# Side-chain swaps in a minibinder against a DRTGG domain

The target is the DRTGG domain-containing protein from Erysipelotrichaceae bacterium.

Target sequence: MKISELIEKTGFSLATRNLETEAEVTGVYCGDLLSWVMGRGEPGQAWITVQVHNNVIAVALLREFSCVIIADGAMVSEDLIQKAEEEQLVLIESKLPVYETAQKLNALGL

Starting binder: GPERILRELFAGGDPSDEELVLRKLAAAVEWAERRGPDVLDALEDVLVEYLERNPRAAGYFRRAMARMTPRQREILERAMRRVAARQ

Predicted complex (target, then binder):
């Protein structure tokens, strides 16, 4: 499933508005504990997290996630958006808690 | 670029979290290997800076040496030698 289709079907907001959304999402990883994310994240997954620190971008790039979905209405600063755009990392915002965010993706077959 | 991403990876997180530190090293080496020798050189430079700022991490790495890949050990040993030479 392309990121663009994910956004359309979930109604989540694209934070990195200047980035193309044509990459494939091949699965989902949920988690905020970075040591587990670094050990268990897989290329192509959408990463659901409430972390909004700049380290999120480095972790996502290293694990080769297709996108990061910031859940639970956690505040995504303009600085984080700009840095993500510079690194070509798609950021998406969900106002839903983590479980409900994941349920939306699961309903799409992810 | 690659050096900036690697520097940001090691700048974040709790440096006293041994499991996180070790997983960062493993992921960074894996990532750098796929990108070539220039990125491996950048990783070594970043590790030197990291070890100078976080000397506790040397203990984490020494305890984990037996479980590391040969590439992880090689890069880490070079970084640790460079840190020792600067003292």
């Amino acid at each position: 499933m392309k990121i663009s289709e994910l956004i359309e079907k979930t109604g989540f907001s694209l934070a990195t508005r200047n980035l193309e959304t044509e990459a494939e999402v091949t699965g989902v990883y949920c988690g905020d504990l970075l040591s587990w994310v670094m050990g268990r994240g897989e290329p192509g997954q959408a990463w659901i997290t409430v972390q909004v620190h700049n380290n999120v971008i480095a972790v996502a790039l290293l694990r080769e996630f297709s996108c990061v979905i910031i859940a639970d209405g956690a505040m995504v600063s303009e600085d984080l958006i700009q840095k993500a755009e510079e690194e070509q990392l798609v950021l998406i915002e969900s106002k839903l808690p983590v479980y409900e965010t994941a349920q939306k993706l699961n309903a799409l077959g992810l | 670029g690659p050096e900036r991403i690697l520097r940001e990876l090691f700048a974040g997180g709790d440096p006293s979290d041994e499991e996180l530190v070790l997983r960062k090293l493993a992921a960074a080496v894996e990532w750098a290997e796929r990108r070539g020798p220039d990125v491996l050189d950048a990783l070594e430079d970043v590790l030197v800076e990291y070890l100078e700022r976080n000397p506790r991490a040397a203990g984490y790495f020494r305890r984990a040496m037996a479980r590391m890949t040969p590439r992880q050990r090689e890069i880490l040993e070079r970084a640790m030698r460079r840190v020792a030479a600067r003292q």

All structures and outcomes here are computed predictions, and none has been measured in the laboratory.

## Round 1

Q: What happens if the binder's helix 2 takes arginine 23 to methionine, alanine 27 to tryptophan and glutamate 30 to glutamine?

A: Predicted affinity is far lower, so the start remains the working design. Originally, Arg23 hydrogen-bonds to the backbone of target Ser35, and Glu30 forms a salt bridge with target Arg63. Methionine cannot make that hydrogen bond, glutamine lacks the charge, and tryptophan may crowd target Met38 and Leu62. The variant cannot be placed reliably, so these are inferences.

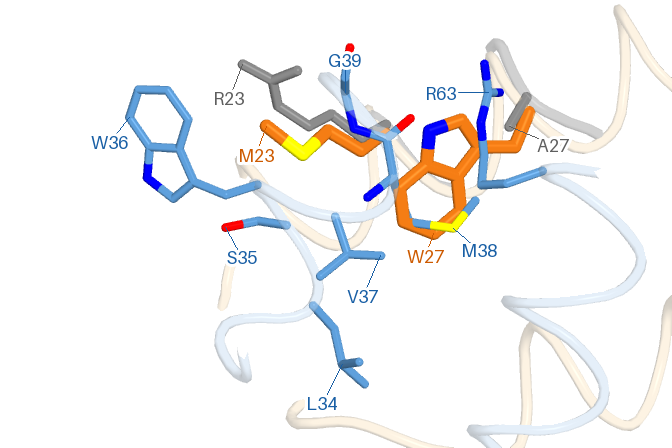
Arginine 23 to methionine and alanine 27 to tryptophan, overlaid on the earlier pose near target Ser35, Met38 and Arg63, with old side chains gray, new ones orange and target residues blue. These views use one predicted model apiece and draw its polar contacts as dashes; the text follows the consensus of the predictions, so the two can differ.

## Round 2

Q: What about tryptophan 31 to phenylalanine, in helix 2?

A: It ranks worse and is dropped. Trp31 rests against target Leu62. The smaller ring may cover that leucine less well in this design, but the new pose is uncertain.

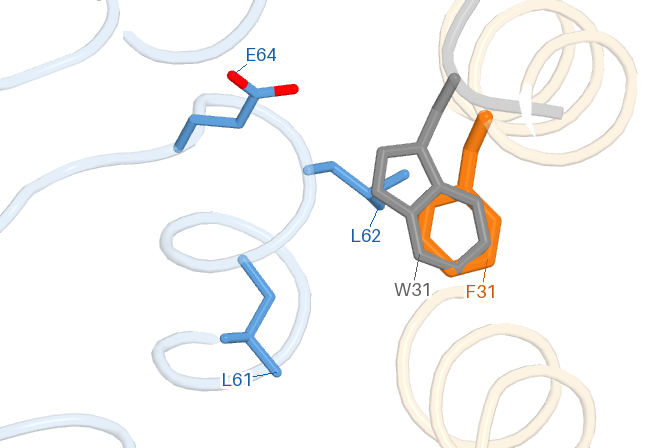
Tryptophan 31 to phenylalanine, near target Leu61, Leu62 and Glu64.

## Round 3

Q: How do leucine 20 to serine, tryptophan 31 to tyrosine and alanine 64 to serine fare?

A: The predicted effect is negative, and none is kept. Leu20, in helix 2, lies against target Leu34 and Ser35, where serine offers little nonpolar surface. Tyrosine alters the ring beside target Leu62, while Ala64, in helix 4, has no consistent partner. No dependable pose emerges to separate their effects.

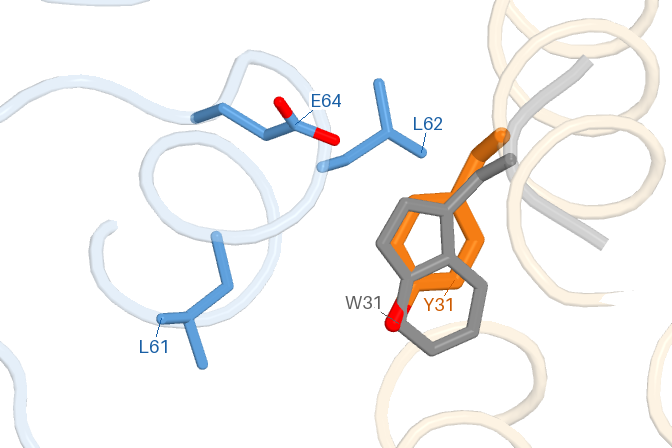
Tryptophan 31 to tyrosine, near target Leu61, Leu62 and Glu64.

## Round 4

Q: Suppose we combine arginine 4 to glutamate, leucine 20 to serine and arginine 53 to aspartate?

A: The set is predicted to destabilize the complex greatly and is discarded. Arg4, in helix 1, pairs with target Glu87, so reversing its charge could turn attraction into repulsion. Ser20 again removes nonpolar bulk, and Arg53, in helix 3, lies outside the interface. The binding mode is unresolved.

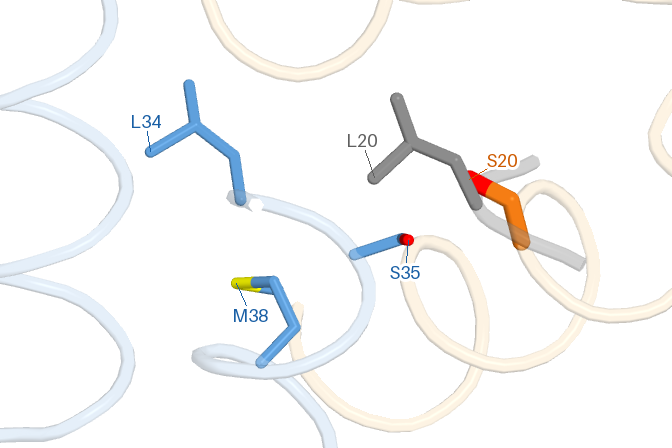
Leucine 20 to serine, near target Leu34, Ser35 and Met38.

## Round 5

Q: What follows from glutamate 8 to aspartate, leucine 9 to valine, tryptophan 31 to histidine and methionine 65 to tyrosine?

A: The variant ranks far worse, leaving the working design unchanged. In helix 1, Glu8 and Leu9 meet target Asn55 and Ala58, and Leu9 also reaches Met38 and Leu62. Both shrink, while histidine brings polarity beside target Leu62. Met65, in helix 4, has no regular target contact. With the pose in doubt, no single swap can be blamed.

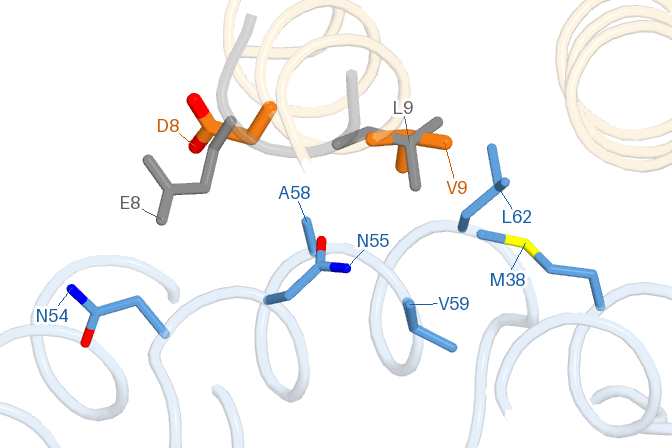
Leucine 9 to valine and glutamate 8 to aspartate, near target Asn55, Ala58 and Leu62.

## Round 6

Q: And leucine 9 to valine with arginine 23 to alanine, lysine 24 to alanine and alanine 28 to serine?

A: Predicted affinity is higher, and this becomes the working design. Val9 keeps target Ala58 and Leu62 but gives up Met38 and Asn55. Ala23 loses arginine's hydrogen bond, yet it joins Ala24 and Ala27 against target Met38, which Lys24 only grazed. Ser28, like the alanine before it, just brushes target Leu62. Short side chains may let helix 2 settle around the methionine, though the credit is shared.

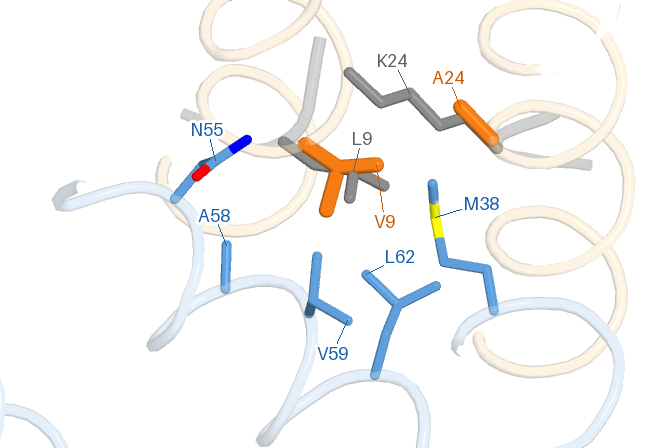
Leucine 9 to valine and lysine 24 to alanine, near target Met38, Ala58 and Leu62.

## Round 7

Q: What does leucine 20 to tyrosine do alone?

A: It is predicted to stabilize the complex and is carried forward. Leu20 now touches target Leu34, Ser35 and Met38. Tyrosine keeps the two hydrophobic partners, and its broad ring plausibly covers them better. Elsewhere, binder Trp31 gains contact with target Glu64, while binder Arg34 approaches the similarly charged target Arg63.

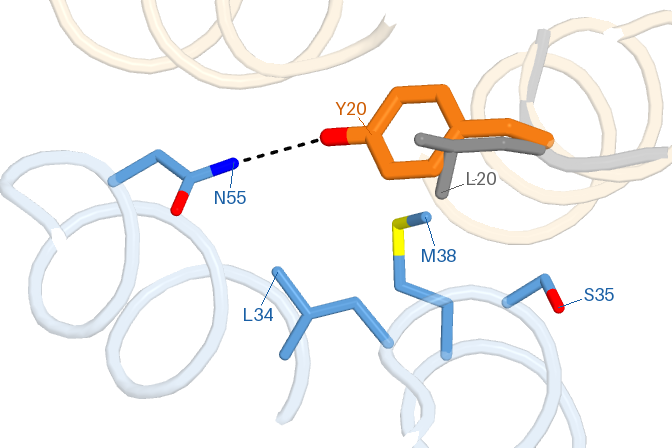
Leucine 20 to tyrosine, near target Leu34, Ser35 and Met38.

## Round 8

Q: How about glutamate 8 to aspartate, glutamate 19 to leucine, tyrosine 20 to aspartate and arginine 35 to serine?

A: The predicted effect is strongly negative, so all are dropped. Glu8 and Glu19 scarcely reach the target. Likelier causes are the charge replacing a ring beside target Leu34 and Met38, and the removal of binder Arg35, in helix 2, which bridges to target Glu64. There is no trustworthy pose to confirm either.

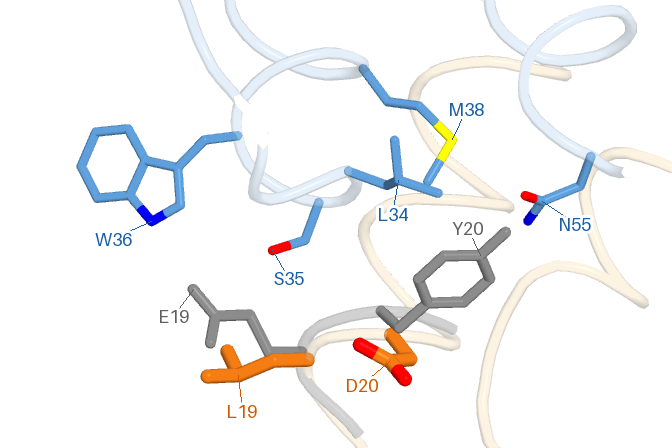
Tyrosine 20 to aspartate and glutamate 19 to leucine, overlaid on the earlier pose near target Leu34, Ser35 and Met38.

## Round 9

Q: What comes of glutamate 8 to aspartate, leucine 25 to phenylalanine and tryptophan 31 to phenylalanine?

A: This ranks better and becomes the working design. Phe31 holds target Leu62 but releases Glu64, and binder Ile5 now reaches Leu62 too. Asp8 only skims target Ala58, and position 25, in helix 2, stays clear of the target. Phe31 alone ranked worse in round 2, so its value may depend on its neighbors. The contacts do not fully explain the gain.

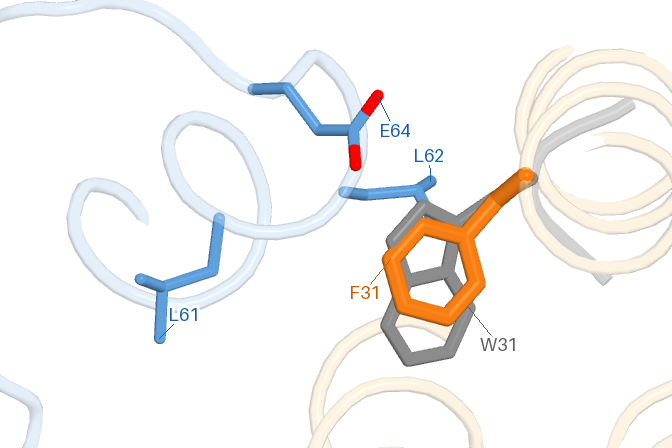
Tryptophan 31 to phenylalanine, near target Leu61, Leu62 and Glu64.

## Round 10

Q: Where do leucine 6 to tyrosine, glycine 12 to glutamine and glutamate 19 to leucine lead?

A: Predicted affinity is lower, and the set is dropped. In helix 1, Tyr6 presses against target Leu62, which leucine only grazed. Gln12 keeps glycine's backbone hydrogen bond to target Asn55 and adds contact with Asn54. Leu19 remains marginal. However, binder Ala27 trades target Met38 for Arg63, so the added contacts may come with a poorer overall fit.

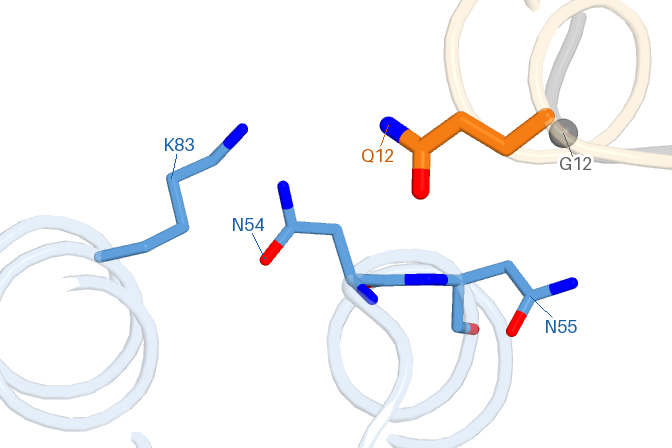
Glycine 12 to glutamine, near target Asn54, Asn55 and Lys83.

## Round 11

Q: What if we try glycine 12 to histidine, tyrosine 20 to aspartate and alanine 24 to isoleucine?

A: Together they rank far worse and are discarded. His12 touches target Asn55 without the backbone hydrogen bond. Asp20 loses target Met38 and hardly reaches Leu34. Ile24 still meets Met38, but binder Ala23 no longer does. Poorer coverage of this hydrophobic patch is a plausible cause.

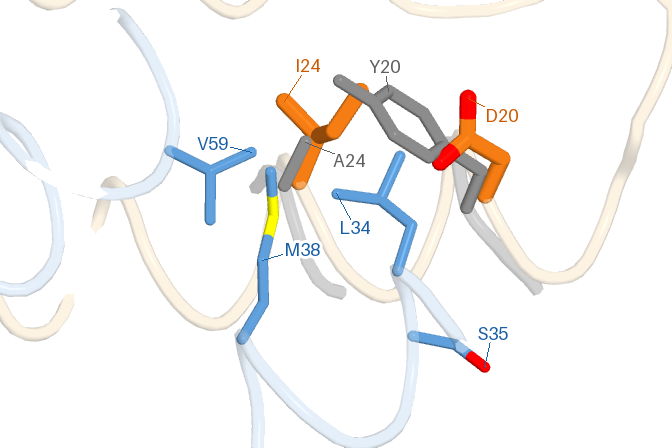
Tyrosine 20 to aspartate and alanine 24 to isoleucine, near target Leu34 and Met38.

## Round 12

Q: What does glutamate 19 to leucine do by itself?

A: Predicted affinity is about the same, so Glu19 stays. Either side chain merely brushes target Ser35, which suggests that this helix 2 position contributes little.

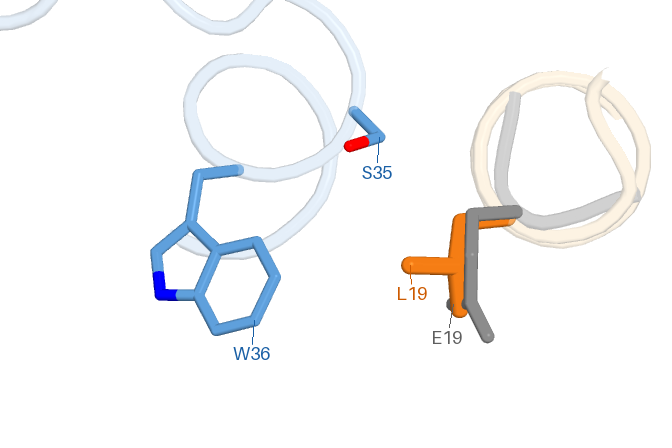
Glutamate 19 to leucine, near target Ser35 and Trp36.

## Round 13

Q: And glycine 12 to glutamine by itself?

A: The predicted effect is roughly neutral, and Gly12 stays. Glutamine rests against target Asn55 in place of the backbone hydrogen bond, while binder Val9 loses target Ala58. Since Gln12 and Leu19 are each neutral alone, the loss in round 10 probably comes from Tyr6 or from the combination.

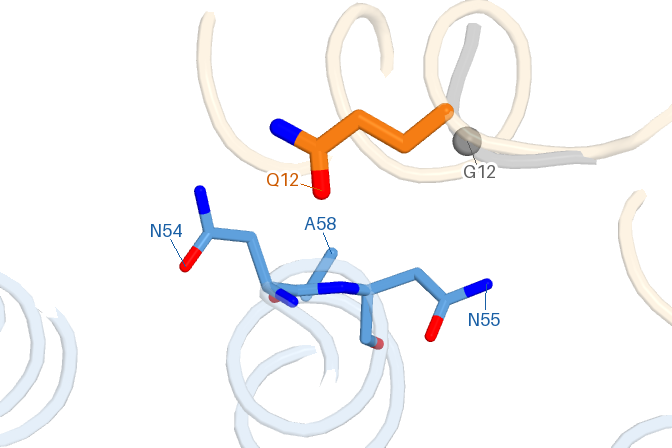
Glycine 12 to glutamine, near target Asn54, Asn55 and Ala58.

## Round 14

Q: How does helix 2 respond to alanine 23 to leucine, phenylalanine 31 to leucine, arginine 34 to tyrosine and arginine 35 to glutamate?

A: The predicted effect is strongly negative, and nothing is kept. Both binder arginines form salt bridges with target Glu64, so the swaps remove that pairing and introduce a potentially repelling charge. Leu23 may crowd target Ser35 and Met38, and Leu31 removes the ring beside target Leu62. The pose is too uncertain to check.

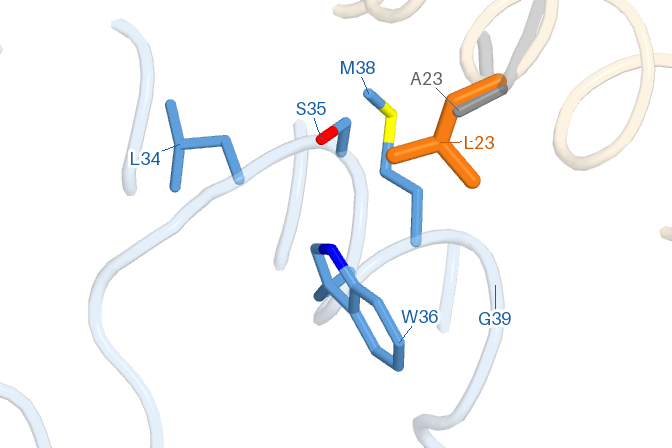
Alanine 23 to leucine, overlaid on the earlier pose near target Ser35, Met38 and Gly39.

## Round 15

Q: What results from isoleucine 5 to leucine, glutamate 19 to lysine, tyrosine 20 to histidine and phenylalanine 31 to threonine?

A: They are predicted to destabilize the complex and are dropped. In helix 1, Leu5 keeps target Leu61 but exchanges Leu62 for Ala58. His20 retains target Met38 and loses Leu34, while Lys19 stays peripheral. Thr31 still touches target Leu62 and adds a hydrogen bond to its backbone, apparently too little to offset the reduced nonpolar coverage.

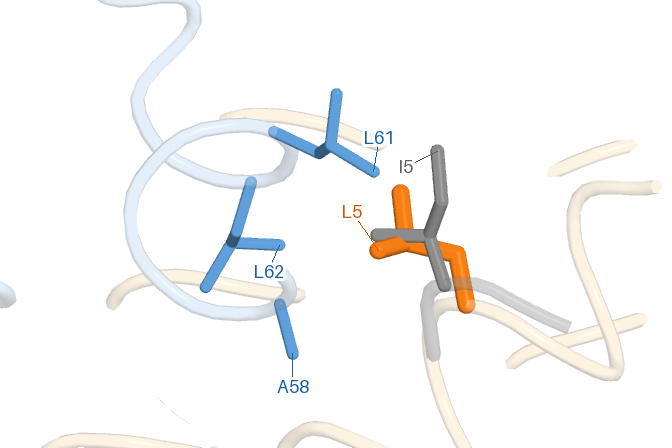
Isoleucine 5 to leucine, near target Ala58, Leu61 and Leu62.

## Round 16

Q: How do alanine 23 to leucine, serine 28 to aspartate and glutamate 30 to threonine compare?

A: Predicted affinity is much lower, so the working design stands. Leu23 adds bulk where alanine fits against target Ser35 and Met38, Asp28 brings charge near target Leu62, and Thr30 cannot form the salt bridge with target Arg63. Any could contribute, as the model finds no convincing placement.

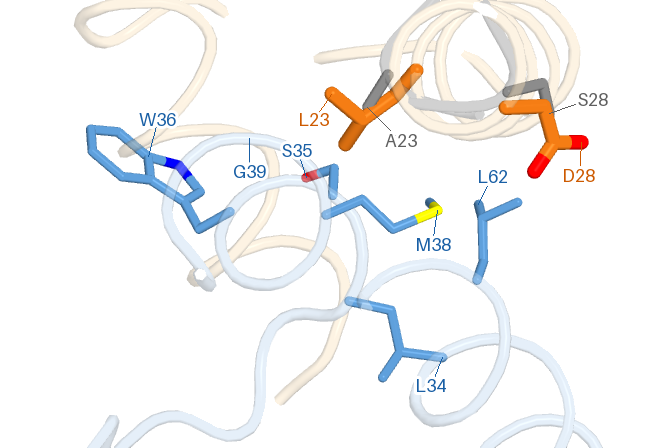
Alanine 23 to leucine and serine 28 to aspartate, overlaid on the earlier pose near target Ser35, Met38 and Leu62.

## Round 17

Q: What about glycine 12 to alanine, serine 28 to aspartate, glutamate 30 to tyrosine and arginine 34 to lysine?

A: This set ranks far worse and is discarded. Tyr30 removes the charge paired with target Arg63, and Asp28 again sits near target Leu62. Lys34 keeps a positive charge for target Glu64, and Ala12 adds only a methyl group near target Asn55, so those seem milder, though the pose is unreliable.

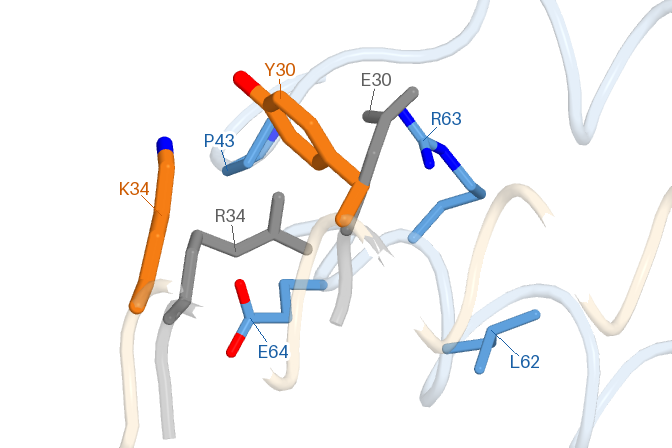
Arginine 34 to lysine and glutamate 30 to tyrosine, overlaid on the earlier pose near target Arg63 and Glu64.

## What this target wants

The best design comes from round 9 and carries the swaps of rounds 6, 7 and 9. It ranks far better than the start, with a confidently predicted interface.

Final binder: GPERILRDVFAGGDPSDEEYVLAAFAASVEFAERRGPDVLDALEDVLVEYLERNPRAAGYFRRAMARMTPRQREILERAMRRVAARQ

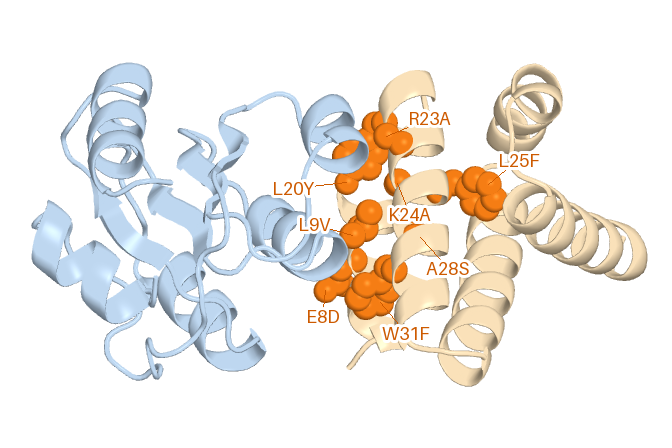
The whole final complex, with the target pale blue, the binder pale orange and side chains that differ from the start as orange spheres.

The predictions favor nonpolar coverage of two target patches. Target Leu34 and Met38 take an aromatic ring from binder Tyr20, the only gain isolated by a single swap, while small alanines at binder positions 23, 24 and 27 surround Met38. Target Ala58, Leu61 and Leu62 are covered by binder Ile5, Val9 and Phe31, and binder Gly12 adds a backbone hydrogen bond to target Asn55.

Around these patches, the favored designs keep complementary charges: binder Arg4 with target Glu87, binder Glu30 with target Arg63, and binder Arg34 and Arg35 with target Glu64.

The predictions argue against removing those charges, placing small polar or acidic residues at binder position 20, replacing the aromatic ring at 31 with a smaller side chain, or enlarging the alanines around target Met38. These warnings come from combined swaps, so each remains tentative.